Mutational analysis of a nanobody designed against a DUF3592 domain-containing protein

The target was a DUF3592 domain-containing protein from Bacillota.

Target sequence: MKKLQINCTQTTQGRVKQLKSKGQDFPTIITVEYEVDSTFYEIRESIKLKSQPIRKGSITIGQKKVAIMGSSSVGSLVKVNYNPDNPSEAYLADNIGKVNV

Starting nanobody, numbered sequentially along the chain: QVQLVESGGSLVQPGGSLRLSCAASGRTDRIGIMGWFRQAPGKEREFVAAINILLGNTNYADSAKGRFTLSRDNTKNTVYLQMNSLKPDDTAVYYCAATERLDISSSAERYDYWGQGTQVTVSS

The two are predicted to dock like this:
């Protein structure tokens, strides 16, 4: 059980501030701003991906990677779990998976 | 570029109920918080209630707790204020407010967008 998830017991909304990709071989970095008690905080994470098959009828013809958290754009609202005792400690609630890209 | 339009203000007797609506249009995808303020003649505008758009949690002024309920429709573009057990002290112009801010505030200066207001009068 990850220490971050154990300590981040409160949920707030955050806004996507930046999506940064340096190319096909690098993960997309998402920057999210959130507010706790009138103080703004910011976190950065690599968007985690999952494999999704590409099908033509019943036949798999390839694979593509899609974001576990779903599609995001600058300005979008996302869920942020944060530590109420240290609000700078936080993570994106929907960006949880076993594979980073 | 957000427009807010209130409706539902009316004259009601003490103890009555009223439901206010606020419809948002324009760039509504950037709204983080929507809520209600009110202003009685000769008084400052005061916070009534607000709702977090993504999470749905609400915050109420002490004068509204237990009597008023704030909710939103499935599209998240319309909020409703159900007002029960109305008293003469509730007489005011009720204003819908919205902000791109992410946390609920009782301070009117934190809200970027305002409706025209709808009159609620509670009189015997």

All structures and effects on binding described here were predicted by computation, and none was measured in the laboratory.

The first trial introduced Arg30Gln/Leu102Glu into the starting nanobody, which served as the template, the best design so far. Arg30, in CDR1, formed a backbone hydrogen bond to the target's like-charged Arg15. Leu102, in CDR3, lay against target Gln13, Gly14, Arg15 and Tyr34 and made backbone hydrogen bonds to Gln13 and Glu35. The pair was predicted to diminish binding sharply and was discarded. No reliable complex emerged. Placing a charge in the enclosed leucine site was a plausible cause, although the two effects could not be separated.

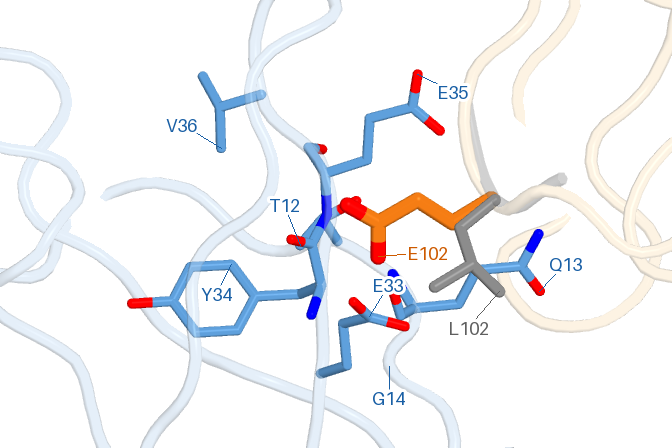
Leu102Glu overlaid on the template's pose near target Gln13, Gly14, Tyr34 and Glu35, with the old side chain gray, the new one orange and target residues blue. Here and below, any dashes link polar atoms that lie close in one sampled model; the discussion ignores those that don't recur across predictions.

Trial 2 tested Ile31Trp/Gly32Gln in CDR1. Ile31 only grazed target Arg15 and Leu77, while the Gly32 backbone hydrogen-bonded to target Gln13. This variant was predicted to bind far worse and was dropped. Its position on the target was uncertain. Both mutations added bulk, and either might have crowded the loop away from the surface.

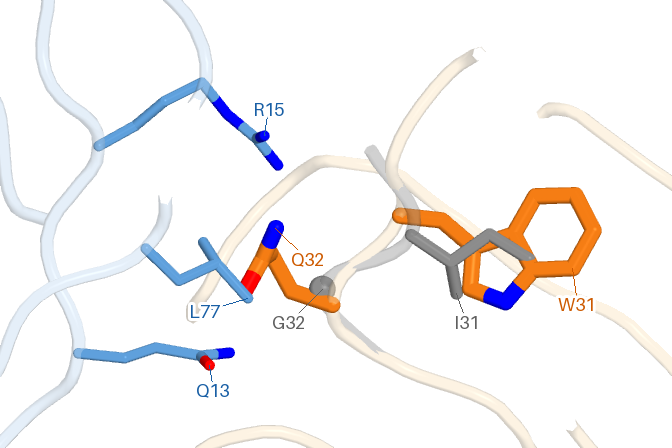
Ile31Trp/Gly32Gln overlaid on the template's pose beside target Gln13, Arg15 and Leu77.

In trial 3, Leu54Gln replaced a CDR2 residue that rested on target Gln13, Leu77, Val78 and Lys79 and formed a backbone hydrogen bond to Gln13. The mutation was expected to hurt greatly, so leucine stayed. The variant could not be placed with confidence. A polar amide was probably a poor substitute for leucine's nonpolar branches on this largely hydrophobic patch.

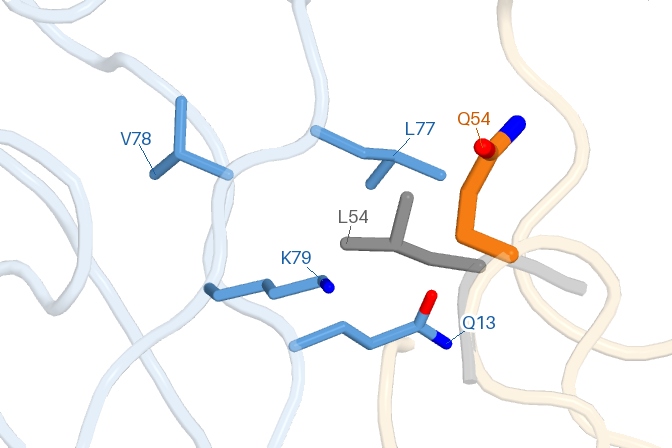
Leu54Gln overlaid on the template's pose at target Gln13, Leu77, Val78 and Lys79.

Trial 4 made the single mutation Leu102Ile, at the CDR3 site bordered by target Gln13, Gly14, Arg15 and Tyr34. It was predicted to diminish binding and was not kept. No dependable pose was found. Isoleucine matches leucine in size and hydrophobicity but branches closer to the backbone, so the site appeared to select for shape as well.

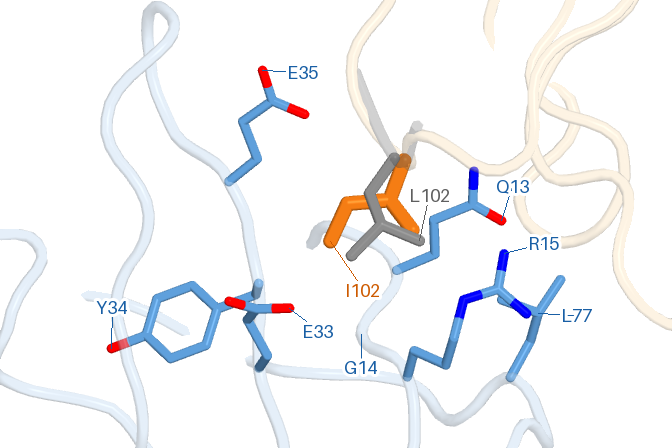
Leu102Ile overlaid on the template's pose among target Gln13, Gly14, Arg15 and Tyr34.

Ile33Val/Leu54Tyr followed in trial 5. Ile33, in CDR1, had only marginal contact with target Gln13, whereas Leu54 covered Gln13 and the target strand from Leu77 to Lys79. Much worse binding was predicted, and the template was unchanged. The modelled complex was unreliable. The tyrosine ring may have been too large for the leucine site, but a contribution from Val33 could not be excluded.

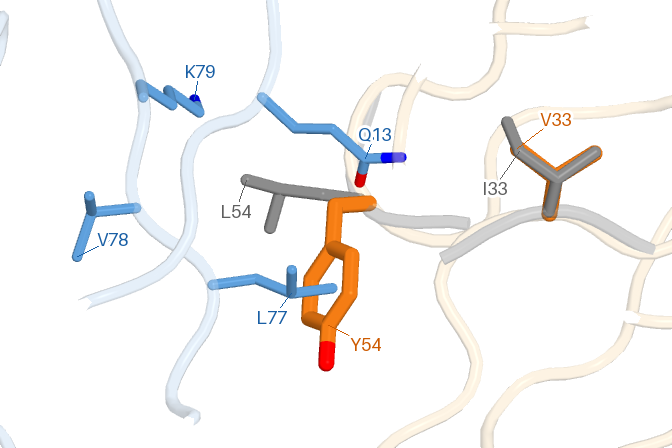
Ile33Val/Leu54Tyr overlaid on the template's pose near target Gln13, Leu77, Val78 and Lys79.

Trial 6 examined Arg101Tyr in CDR3, where the arginine formed a salt bridge with target Glu35 and leaned against target Phe40. The mutation was predicted to diminish binding severely and was rejected. It gave no trustworthy binding geometry. Tyrosine could in principle stack with Phe40, but it lacked the positive charge that probably helped to hold this template at Glu35.

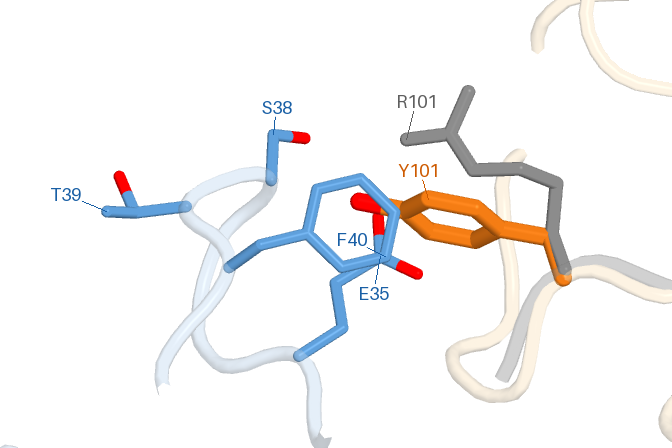
Arg101Tyr overlaid on the template's pose near target Glu35, Ser38 and Phe40.

In trial 7, Arg101Gln placed an amide at the same position beside target Glu35 and Phe40. This too was expected to hurt substantially, and arginine was retained. The pose was again unresolved. With an aromatic and a flexible polar replacement faring alike, the charge or reach of arginine seemed important in this template.

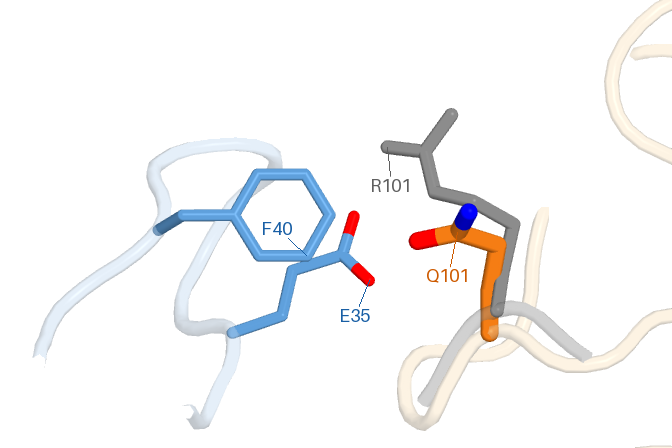
Arg101Gln overlaid on the template's pose beside target Glu35 and Phe40.

Trial 8 introduced Asn52Ser in CDR2. The asparagine both hydrogen-bonded to target Gln13 and pressed against it. The variant was predicted to bind better and became the template. Ser52 made only slight contact with Gln13, so no new interaction at this position explained the gain. A smaller side chain may have left more room for Gln13, which several nanobody backbone groups also engaged.

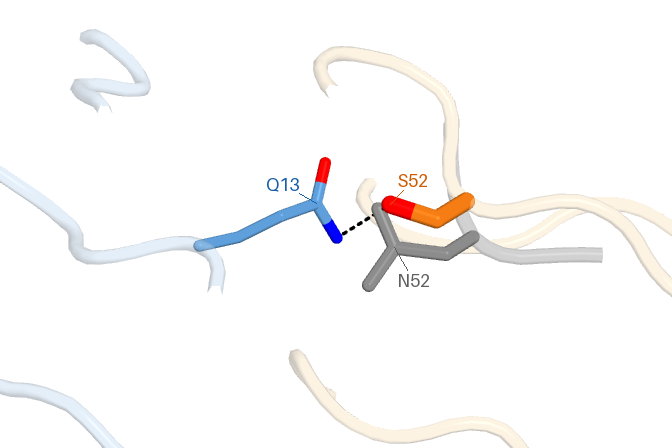
Asn52Ser next to target Gln13.

Trial 9 combined two CDR1 mutations, Asp29Phe/Gly32Ala. Asp29 brushed target Arg15 and Gly75, and Gly32 held its backbone hydrogen bond to target Gln13. Together they were predicted to boost binding, and both were carried forward. Phe29 lay against target Gly75 and Ser76, while Ala32 kept the hydrogen bond and added contact with target Leu77. The extra nonpolar contact probably helped, although neither mutation could be credited alone.

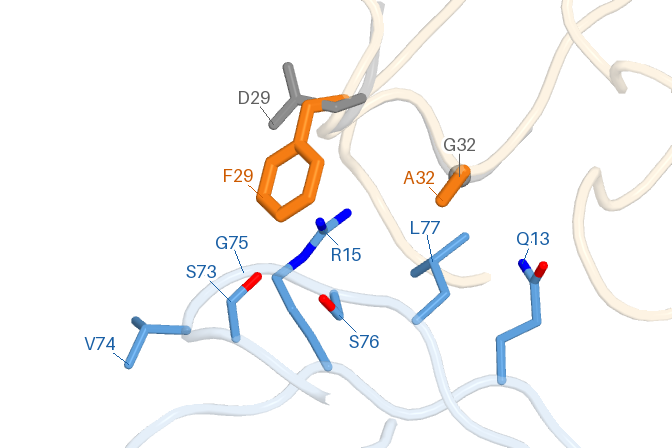
Asp29Phe/Gly32Ala with target Gln13, Gly75, Ser76 and Leu77.

In trial 10, Asp103Thr altered a CDR3 residue that, in the current template, sat against the similarly negative Glu35 of the target. The mutation was expected to help and joined the template. Thr103 remained against Glu35 and formed a hydrogen bond with it. Exchanging a repelling carboxylate for a neutral hydroxyl donor was the likely benefit.

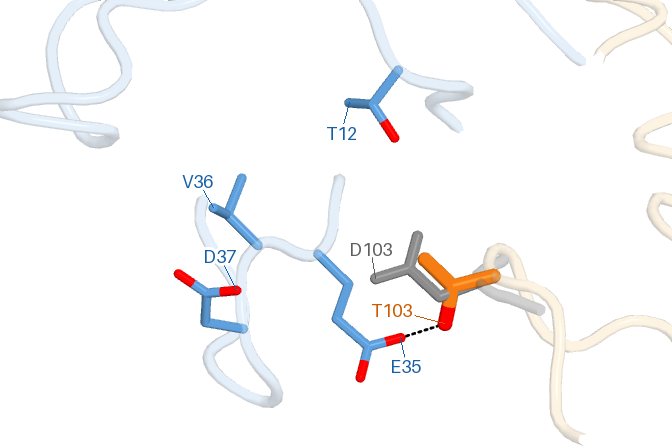
Asp103Thr near target Glu35, Val36 and Asp37.

Trial 11 removed a CDR1 side chain through Arg30Gly. Arg30 lay against target Arg15, despite their shared charge, and hydrogen-bonded to it through the backbone. Predicted binding was essentially unchanged, and the mutation was not adopted. Gly30 preserved the hydrogen bond, and neighboring Phe29 picked up contact with target Ser76. Relief of repulsion may have offset the lost side-chain contact. This tolerance also pointed to Leu102Glu as the likelier cause of the first trial's result.

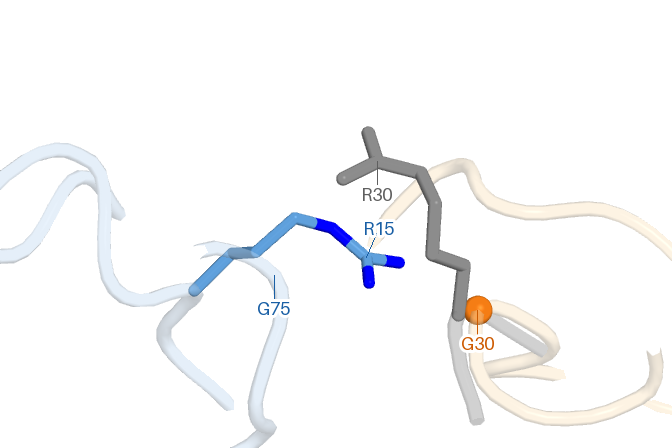
Arg30Gly near target Arg15 and Gly75.

Trial 12 tested Leu102His, with the leucine still seated against target Gln13, Gly14, Arg15 and Tyr34. A large loss of binding was predicted, and leucine remained. His102 kept the backbone hydrogen bond to Gln13 but touched Arg15, Glu33 and Phe40, giving up its close fit against Gln13, Gly14 and Tyr34. Nanobody Arg30 and Thr103 also lost packing contacts, although Leu55 gained a backbone hydrogen bond to Gln13. The flat, polar ring apparently could not occupy the site as leucine did.

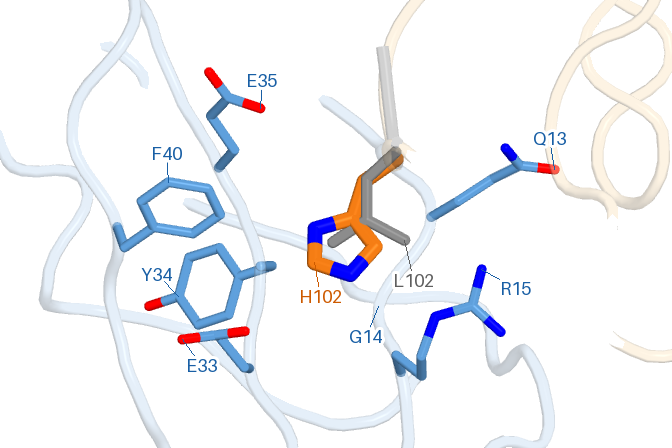
Leu102His among target Gln13, Gly14, Arg15, Glu33, Tyr34 and Phe40.

Ser52Ala, in trial 13, removed the hydroxyl from a CDR2 residue that by now rested against target Gln13. It was expected neither to help nor to hurt appreciably, so serine stayed. Ala52 made the same contact, and nanobody Leu55 gained a backbone hydrogen bond to Gln13. Small size therefore seemed to matter more here than side-chain hydrogen bonding.

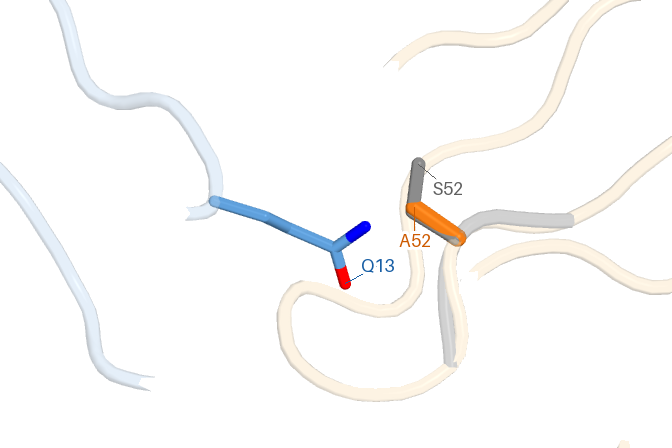
Ser52Ala next to target Gln13.

Trial 14 made Ser107Thr at a CDR3 position with no persistent target contact. The variant was predicted to bind about as well as the template and was set aside. Thr107 likewise stayed clear of the target, presumably leaving its extra methyl group with nothing to engage.

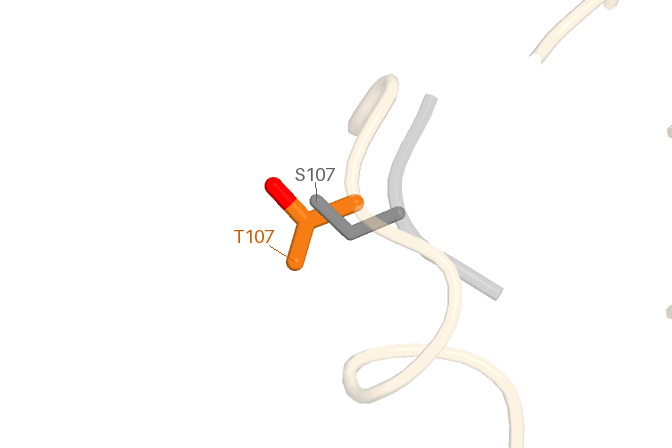
Ser107Thr, with no target residue close enough to be drawn.

In trial 15, Ile31Val shortened a CDR1 side chain that only skimmed target Leu77. Little change in binding was predicted, and isoleucine was kept. Val31 made a similarly faint contact, suggesting that the missing carbon had contributed little to the interface.

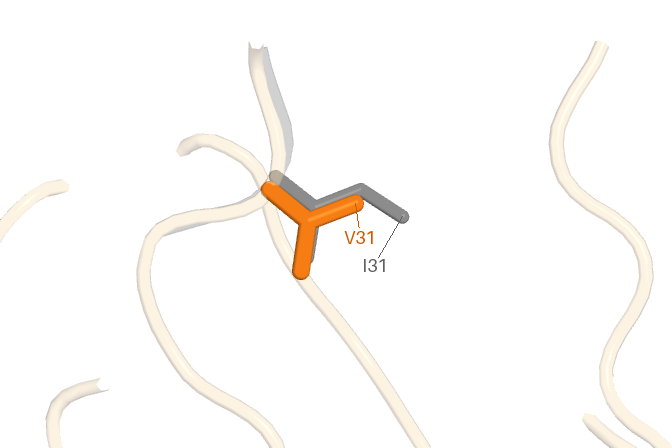
Ile31Val, shown without target residues because none was near enough.

Trial 16 introduced Leu54Pro at the CDR2 position that hydrogen-bonded to target Gln13 through its backbone and covered Gln13, Leu77, Val78 and Lys79. It was predicted to diminish binding strongly and was discarded. Pro54 touched only Gln13 and Leu77, and the backbone hydrogen bonds from positions 53 and 54 to Gln13 disappeared. Nanobody Ser52 traded its packing against Gln13 for a hydrogen bond, and Leu102 no longer pressed on that residue. Proline's short ring and lack of a backbone NH probably disrupted both the fit and the bonding network.

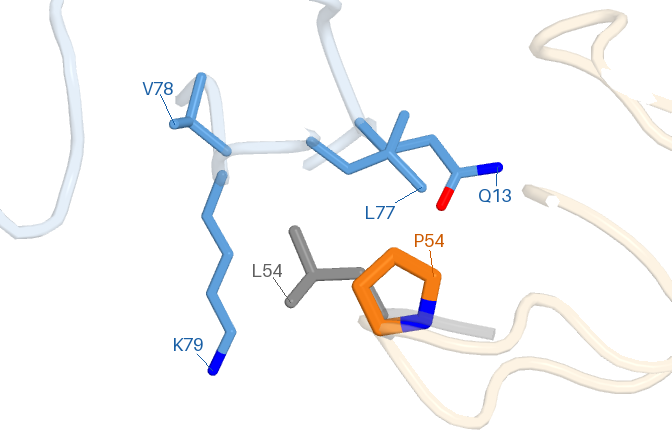
Leu54Pro at target Gln13, Leu77, Val78 and Lys79.

Trial 17 examined Ala32Gln. The CDR1 alanine touched target Leu77 and formed a backbone hydrogen bond to target Gln13. The variant was predicted to bind much worse, and alanine was retained. No credible pose was obtained. Since glycine and alanine were both accommodated, the space probably admitted only a very small residue, and Gln32 alone could have accounted for the result of trial 2.

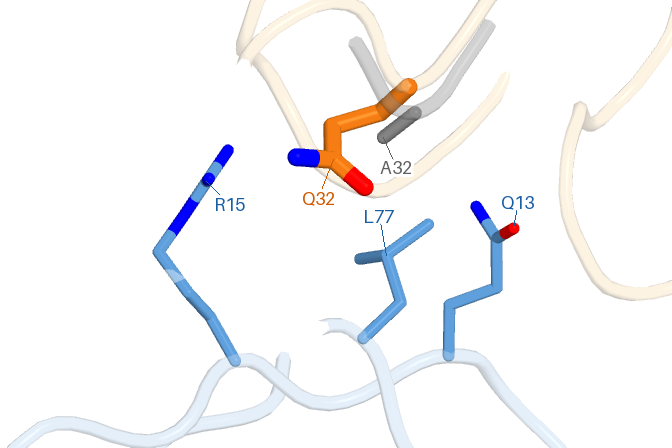
Ala32Gln overlaid on the template's pose near target Gln13, Arg15 and Leu77.

In trial 18, Phe29Trp enlarged the CDR1 ring that lay on target Gly75. The predicted effect on binding was negligible, and the template stood. Trp29 had no consistent target contact, and nanobody Arg30 ceased to lie against target Arg15. That these losses cost so little suggested that both contacts were peripheral.

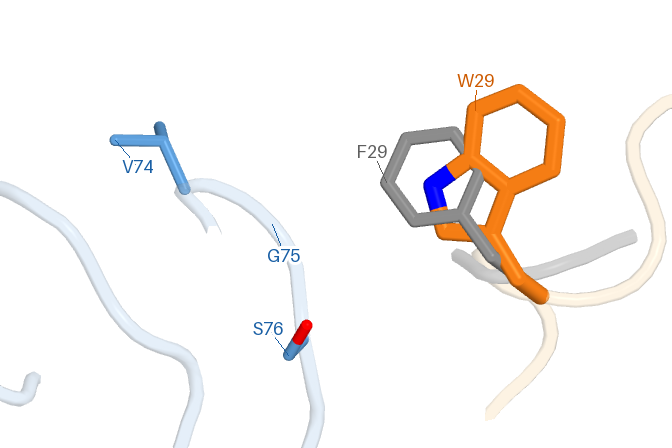
Phe29Trp near target Val74, Gly75 and Ser76.

Trial 19 tested Phe29Leu, exchanging the same ring over target Gly75 for an aliphatic side chain. Binding was predicted to remain about the same, and phenylalanine was kept. Leu29 contacted target Gly75 and Ser76, indicating that this spot did not require an aromatic group.

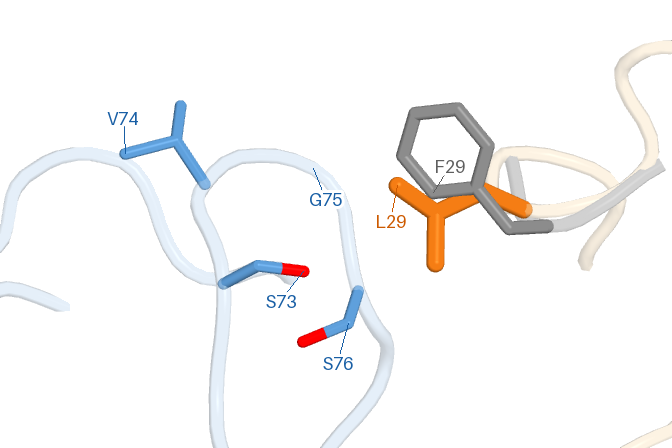
Phe29Leu near target Val74, Gly75 and Ser76.

The best design overall was the template established in trial 10, carrying Asp29Phe/Gly32Ala/Asn52Ser/Asp103Thr. It was predicted to bind far better than the starting nanobody, with moderate confidence in the modelled interface.

Final sequence: QVQLVESGGSLVQPGGSLRLSCAASGRTFRIAIMGWFRQAPGKEREFVAAISILLGNTNYADSAKGRFTLSRDNTKNTVYLQMNSLKPDDTAVYYCAATERLTISSSAERYDYWGQGTQVTVSS

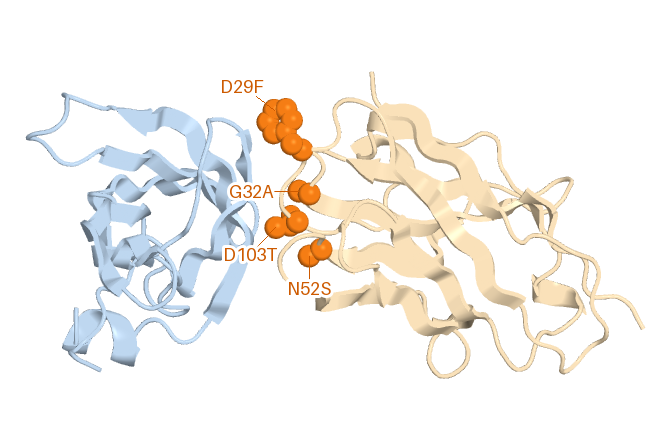
The final complex, with the target pale blue, the nanobody pale orange and side chains that differ from the start as orange spheres.

Taken together, the predictions favored a binder that met the target's exposed strands with backbone hydrogen bonds and closely fitted side chains. Target Gln13 was central, bonding to the backbone of nanobody residues 32, 53, 54 and 102, while target Arg15 bonded to the backbone of residues 30 and 100. Leucine was preferred at position 54, over target Leu77 to Lys79, and at position 102, between target Gln13 to Arg15 and Tyr34. Nanobody Leu55 extended the interface toward target Thr11 and Thr12 but was not varied.

The predictions also favored small residues around target Gln13, with alanine at position 32 and serine or alanine at 52. Beside target Glu35, a neutral hydrogen-bond donor at position 103 was preferred to an acid. Arginine was favored at 101 in the starting design, although its salt bridge was not among the final contacts. Position 29 accepted several large hydrophobic residues, and positions 30, 31 and 107 tolerated glycine, valine and threonine, respectively. The changes to avoid, on these predictions, were a long side chain at 32, an uncharged replacement at 101, and polar, ring-bearing or differently branched substitutes for the leucines at 54 and 102.